# A minibinder against PTS sugar transporter subunit IIB

The binder covers a mostly helical patch on PTS sugar transporter subunit IIB from Microbacterium, where exposed leucines lie among polar and charged side chains. Two helices and a loop of the 84-residue minibinder face this surface.

Target sequence: MITLLRVDHRLIHGQVVLSWLTQYDSNAILIANDDLPSDDLRKQTLRLAKPADAKLVIKTVDDAIAAIAEGRTDAYRLFILTENVADACRIAEACADVDHINLGGTRPSADATRVTSTVALTAADRARLELIAARGVHVEARAVPSDRETVIGATR

Starting binder: QFNFKSEKFKKNLPDIVDALSYYYERGLSKKQLKKIFKKQMGENYSPEEVEEMFEYVYKEMLKRQKHKHKHGHKHGHKHKHKHQ

The predicted pose of the binder on its target:
């Protein structure tokens, strides 16, 4: 089942991802990214950086959605990573089993408004996340599990 | 020959160094680090390229460890004999 969908522009970095996998009892990482399947060096860098005990799968966003919809991920406690907010929204809109989005870190952007020290949202991304939250998806920003949540689009 | 000046390598280098540093700080030897590195990098690069890449990254890692070998990080509680 999907344990968490996290946005992190660095994808996998150090102890941070291990903390999230442990908190949400995840045994597999799915990175959904349209560029990575053809980027050998970056893929191998991510495989080097992953926690030793976790399975890592890299797919395009559409292939990730298809795998989830076809039940090919059902055997796993699945932690999903995307590089950006737009890709996370694509997955949450297509996959009803996504019930929690964590915004961990976004790239700096001149047209984004800061939400936390590591997360800034464009108006378009915020609006899309708010629609997803209105369907009952828990959307929050935190860099690490021990931080307080900044909730997006809900009664806060 | 591996192209250490490519933009793709330069962009990834900090993350490669960080990943190797993680294992180094947990007490793995150069031989153990090389084994892990070759396992992950060897599918897409020739053995010669992987060896060149490892030596370059390892040297960069050691440089950063020397500059970061200050109090506050690697003492007391992180040696192989005493992790948690």
């Amino acid at each position: 089942m999907i344990t968490l969908l996290r946005v992190d522009h660095r994808l996998i970095h150090g102890q941070v991802v291990l903390s999230w996998l442990t908190q949400y009892d995840s045994n597999a990482i799915l990175i959904a990214n349209d560029d990575l399947p053809s980027d050998d060096l970056r893929k191998q860098t991510l495989r080097l950086a992953k926690p030793a005990d976790a399975k890592l799968v890299i797919k395009t966003v559409d292939d990730a959605i298809a795998a989830i919809a076809e039940g090919r991920t059902d055997a796993y406690r699945l932690f999903i990573l995307t590089e950006n907010v737009a890709d996370a929204c694509r997955i949450a809109e297509a996959c009803a089993d996504v019930d929690h989005i964590n915004l961990g870190g976004t790239r700096p952007s001149a047209d984004a408004t800061r939400v936390t020290s590591t997360v800034a949202l464009t108006a378009a991304d915020r609006a899309r996340l708010e629609l997803i939250a209105a369907r009952g998806v828990h959307v929050e920003a935190r860099a690490v599990p021990s931080d307080r949540e900044t909730v997006i689009g809900a009664t806060r | 020959q591996f192209n250490f000046k490519s933009e793709k390598f330069k962009k990834n280098l900090p993350d490669i160094v960080d990943a190797l540093s993680y294992y180094y700080e947990r007490g793995l030897s150069k031989k153990q680090l090389k084994k892990i590195f070759k396992k992950q990098m060897g599918e897409n690069y020739s053995p010669e390229e992987v060896e060149e890449m490892f030596e370059y990254v390892y040297k960069e890692m050691l440089k950063r460890q020397k500059h970061k070998h200050k109090h506050g990080h690697k003492h007391g509680h992180k040696h192989k004999h005493k992790h948690q």

All structures and binding effects here are computed estimates that only experiments could confirm. Each mutant is built on, and compared with, the best design so far, which we call the parent sequence. Edits always refer to binder residues.

## The polar edges

D15Y replaces a first-helix aspartate that forms a salt bridge with target R10. In this mutant, interaction with the target is predicted to be disfavoured. The tyrosine rests against R10 and binder Y23 gains a hydrogen bond to the target's L48 backbone, but these apparently cannot repay the lost charge pair.

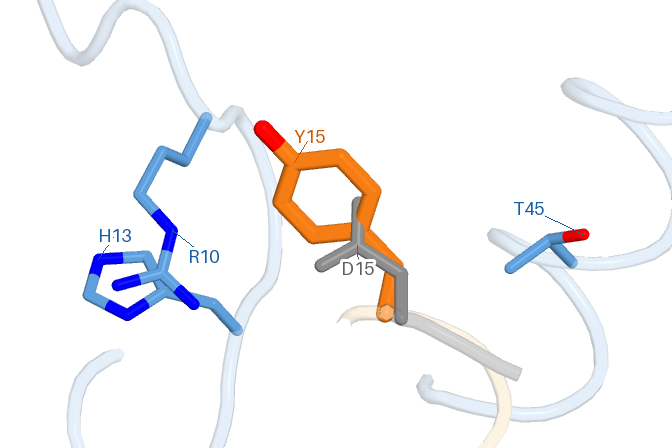
D15Y beside target R10, H13 and T45, with the old side chain gray, the new one orange and target residues blue. These views use one predicted model apiece and draw its polar contacts as dashes; a bond that most other predictions lack is treated as absent in the text.

E43K reverses a charge on the second helix, where the glutamate only grazes target Q44. With this edit, predicted affinity climbs, and K43 joins the parent sequence. The lysine is just as peripheral, though binder N44 now packs against Q44. Removing an acid near the target's D39 and D40 may help, but no direct contact shows this.

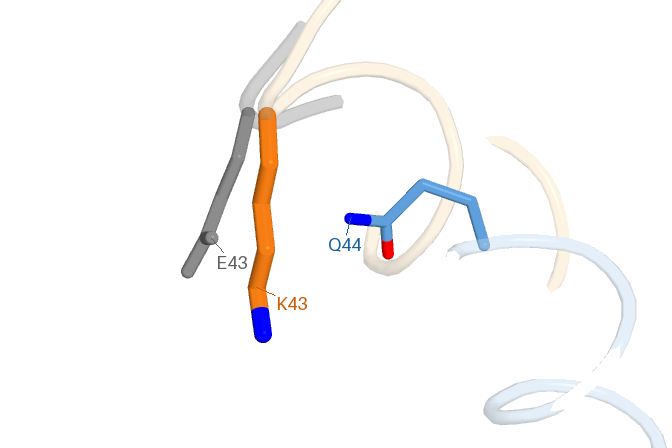
E43K beside target Q44.

## Along the leucine face

K8D+Y23F+F37Y changes a lysine lying against target D39, a tyrosine brushing target L48 and a phenylalanine packed on that same leucine. Judged against the parent sequence, it confers diminished predicted binding. Both rings keep their contacts, while D8 touches L41 and sits close to D39. Repulsion between the acids is plausible, though no edit is isolated.

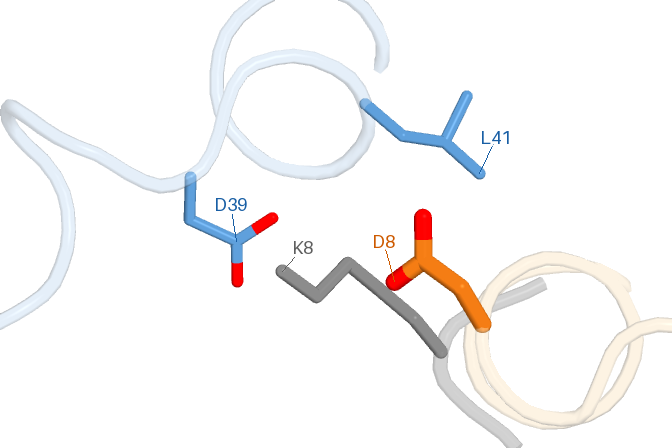
K8D beside target D39 and L41.

A19Y+Q40L+M41S alters residues that pack on target L48 and A49, on R47 and L48, and on Q44, respectively. Interaction is predicted to be strongly disfavoured. The model cannot place this binder reliably, so crowding at 19 and lost packing at 41 remain guesses.

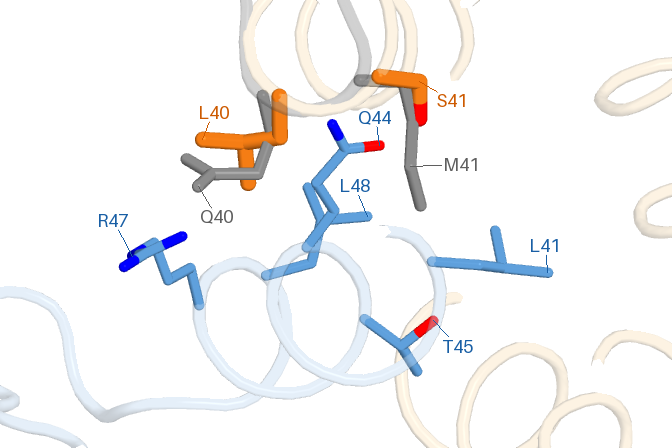
Q40L and M41S with target L41, Q44, T45, R47 and L48.

K8A trims away the side chain lying against target D39. Computed affinity is essentially preserved, and the parent sequence stays. The alanine merely brushes target L41, which suggests the lysine's contact contributes little.

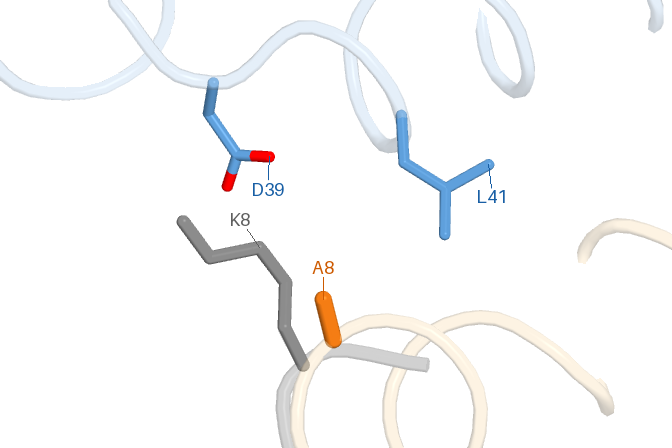
K8A beside target D39 and L41.

I16F puts a ring in place of the first-helix isoleucine that packs on target T45. Relative to the parent sequence, modelled binding is diminished. F16 reaches both T45 and L41, but binder F9 loses target L41 and binder N44 loses target D40. The ring probably takes up room that other contacts need.

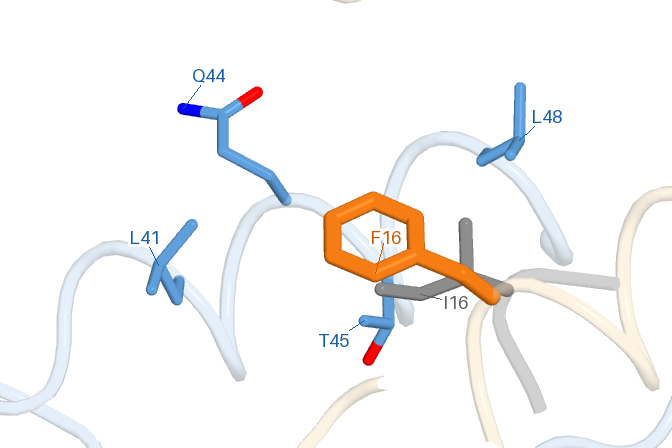
I16F among target L41, Q44, T45 and L48.

D18E+A19L+I36S edits a salt-bridge partner of target R10, the alanine against target L48 and A49, and an isoleucine skimming L48. The mutant is expected to bind less well. All three positions keep their contacts, yet binder F37 leaves L48 and binder N44 stops packing on Q44. A bulkier residue at 19 could be displacing the second helix, although the other edits may contribute.

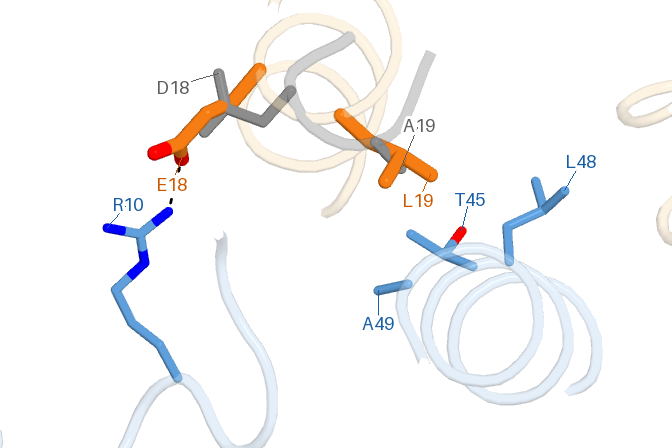
A19L and D18E with target R10, T45, L48 and A49.

## Around target D39, L41 and T45

K8L swaps the lysine beside target D39 for a branched hydrocarbon. Predicted affinity slips. The leucine packs on target L41 instead, so an added hydrophobic contact is not automatically useful. Since alanine is tolerated, losing the charge is unlikely to be the whole explanation.

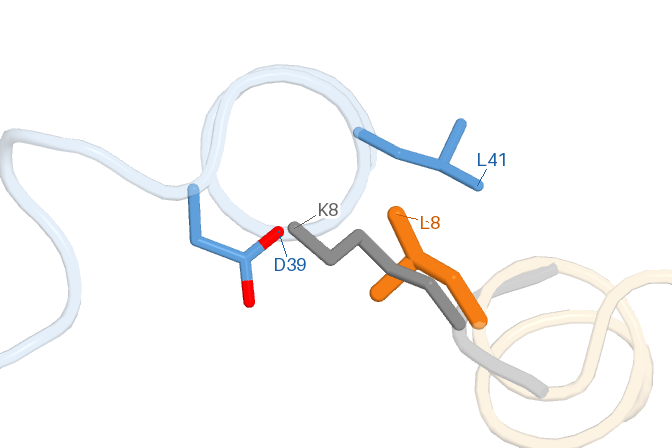
K8L beside target D39 and L41.

K8E+N12P+I16R changes three first-helix residues that touch target D39, L41 and R42, and T45, respectively. Compared with the parent sequence, it confers greatly diminished predicted binding. No trustworthy pose emerges. An acid near D39, a helix-breaking proline and a charge at a packing site are all possible causes.

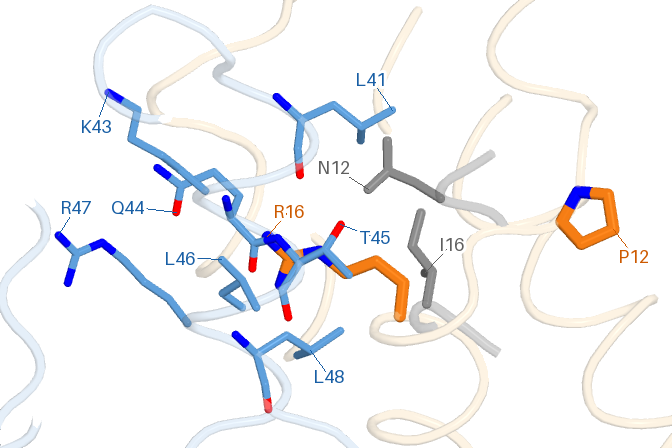
I16R and N12P laid onto the earlier design's pose, with target L41 and K43 through L48.

I16L rearranges the branching of the side chain on target T45. Interaction is predicted to be favoured, and L16 is carried forward. The leucine still covers T45, and now binder N12 and M41 pack there too, with N12 adding a hydrogen bond. Moving the branch away from the backbone seems to let these neighbours close around the threonine, and leucine also suits a helix well.

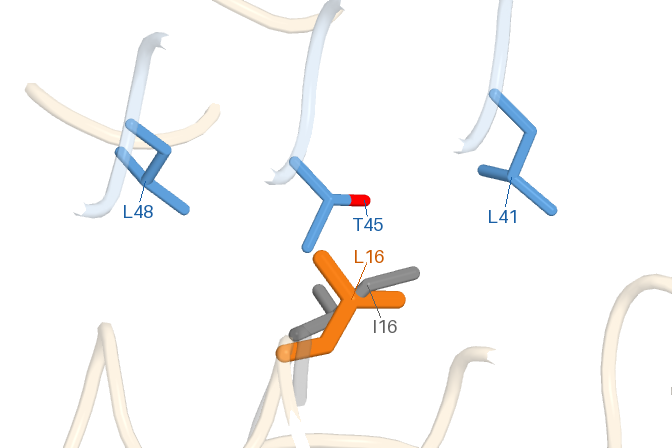
I16L among target L41, T45 and L48.

F37N replaces the second-helix ring on target L48 with a small amide. Modelled affinity falls steeply. The binder no longer has a dependable pose, and this time a single edit is responsible. The ring probably supplies hydrophobic cover for L48 and may also brace the binder's helices.

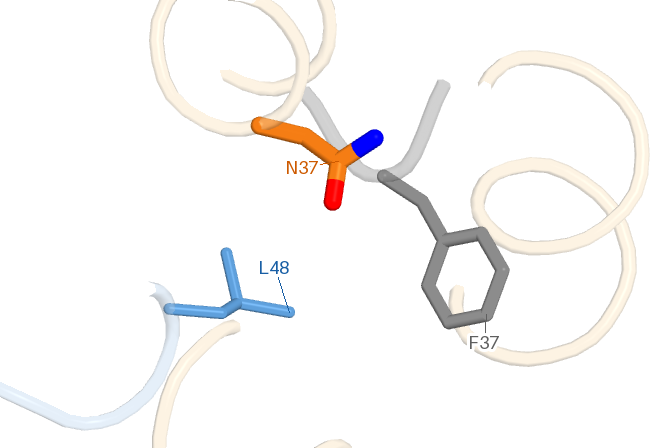
F37N beside target L48.

K8R keeps the positive charge where lysine meets target D39. Against the parent sequence, it confers no appreciable change in predicted binding and is not adopted. Arginine does form a salt bridge with D39, but an ion pair at this edge, likely exposed to water, appears to be worth little.

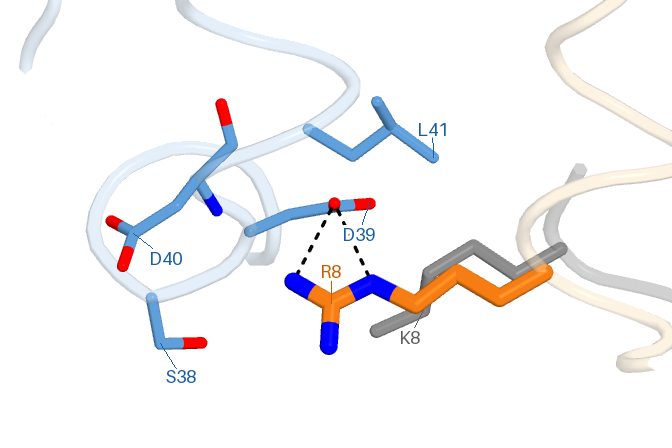
K8R with target S38, D39, D40 and L41.

L16A cuts the leucine on target T45 back to a methyl group. Interaction is expected to be heavily disfavoured. Alanine hardly reaches T45, binder N12 loses its packing and hydrogen bond there, and binder K8 leaves D39. Position 16 seems to need enough bulk to support its neighbours, though less than phenylalanine brings.

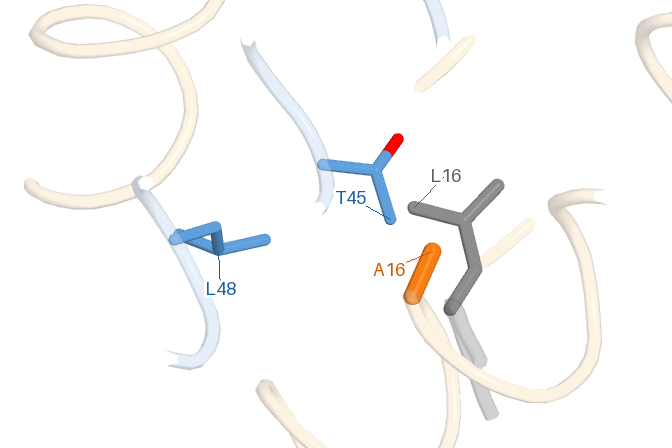
L16A beside target T45 and L48.

K8M exchanges the lysine at target D39 for a flexible, uncharged chain. Computed affinity drops. Like leucine, methionine packs on target L41, and here binder N12 and M41 both lose T45. A sizeable hydrophobic residue at 8 may draw the helix into a poorer register.

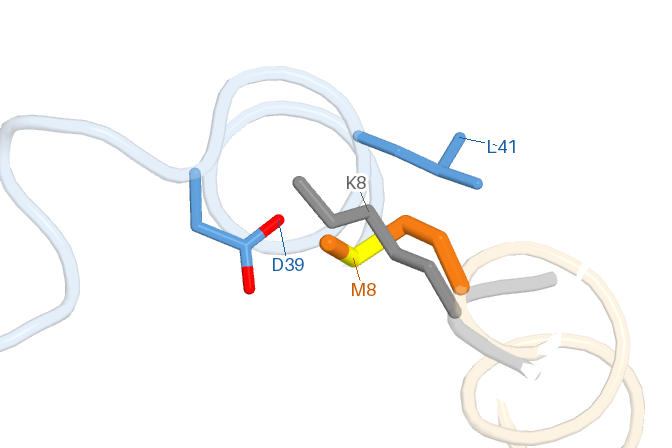
K8M beside target D39 and L41.

## The loop and the flanking helices

R26Q+Q40H+Y45W changes an arginine with no steady target contact, a glutamine that hydrogen-bonds to target Q44 and packs on R47 and L48, and a loop tyrosine that packs on target L41 and hydrogen-bonds to its backbone. Judged against the parent sequence, it confers improved predicted binding, and all three edits are kept. Q26 stays off the interface, H40 retains R47 and L48, and W45 spans D40 and L41. Both hydrogen bonds go, along with a few packing contacts elsewhere. Broader ring packing may compensate, but the credit cannot be divided.

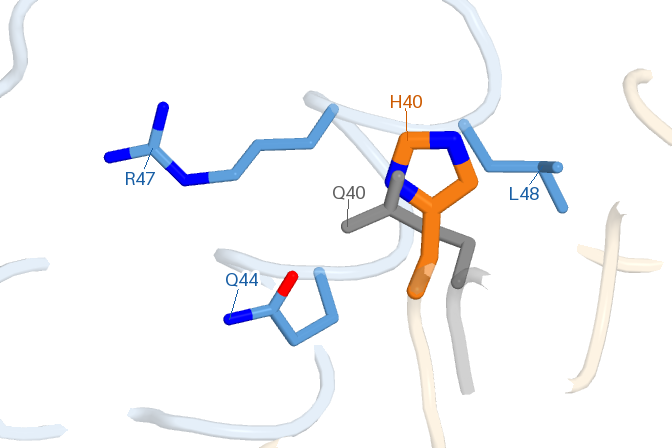
Q40H with target Q44, R47 and L48.

N12I+A19K+Y23I replaces the asparagine touching target L41 and hydrogen-bonded to T45, the alanine against L48 and A49, and the tyrosine bonded to the L48 backbone. Interaction is predicted to be sharply disfavoured. No reliable pose is found. The mutant removes two hydrogen-bonding groups and puts a long, charged chain against a nonpolar spot, any of which could matter.

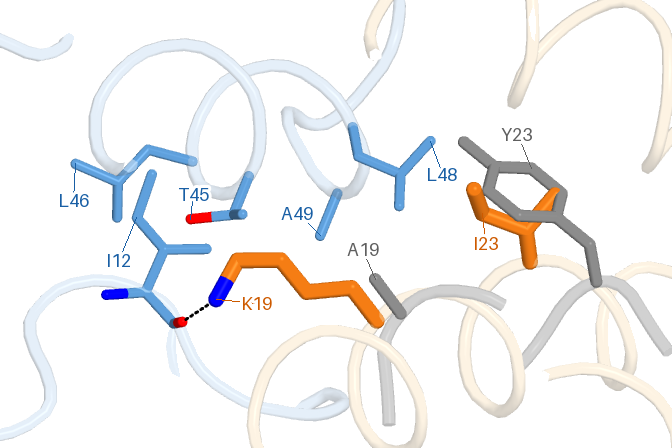
A19K and Y23I with target I12, T45, L46, L48 and A49.

N12V+Y22F+W45Y edits that same asparagine at target L41 and T45, a tyrosine on target Q15, and the tryptophan over D40 and L41. Predicted affinity slips. V12 packs on L41, R42 and T45 without the hydrogen bond, F22 keeps Q15, and Y45 covers only L41. Binder K11 also comes close to the like-charged target R42. Either lost contact, or that repulsion, could contribute.

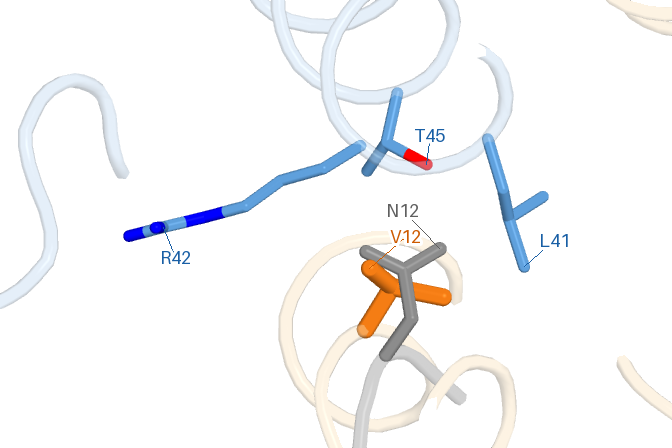
N12V with target L41, R42 and T45.

## What the surface asks of a binder

The best design carries I16L+R26Q+Q40H+E43K+Y45W. It has a confidently modelled interface and is predicted to bind far better than the starting binder.

Final binder: QFNFKSEKFKKNLPDLVDALSYYYEQGLSKKQLKKIFKKHMGKNWSPEEVEEMFEYVYKEMLKRQKHKHKHGHKHGHKHKHKHQ

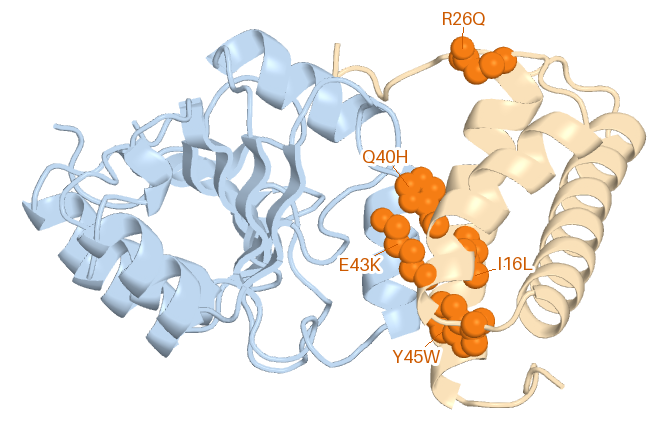
The final complex, with the target pale blue, the binder pale orange and side chains that differ from the start as orange spheres.

The predictions favor a close fit over target L41, T45 and L48. At binder position 16 they prefer leucine, with isoleucine and phenylalanine poorer and alanine much poorer. Position 37 should keep its ring rather than take a small polar residue, even though F37 is not a steady contact in the final model.

The favored polar contacts are D15 and D18 pairing with target R10, N12 bonding to T45, Y23 to the L48 backbone, and N44 to D40 and Q44. Of these, only D15 is tested alone. F9, Y22, H40, M41 and W45 complete the packing, and lysine is preferred to glutamate at 43.

Position 19 looks best left small, although every larger residue there comes with other edits. Position 8 accepts lysine, arginine or alanine, while the predictions discourage leucine, methionine and, less certainly, an acid beside target D39.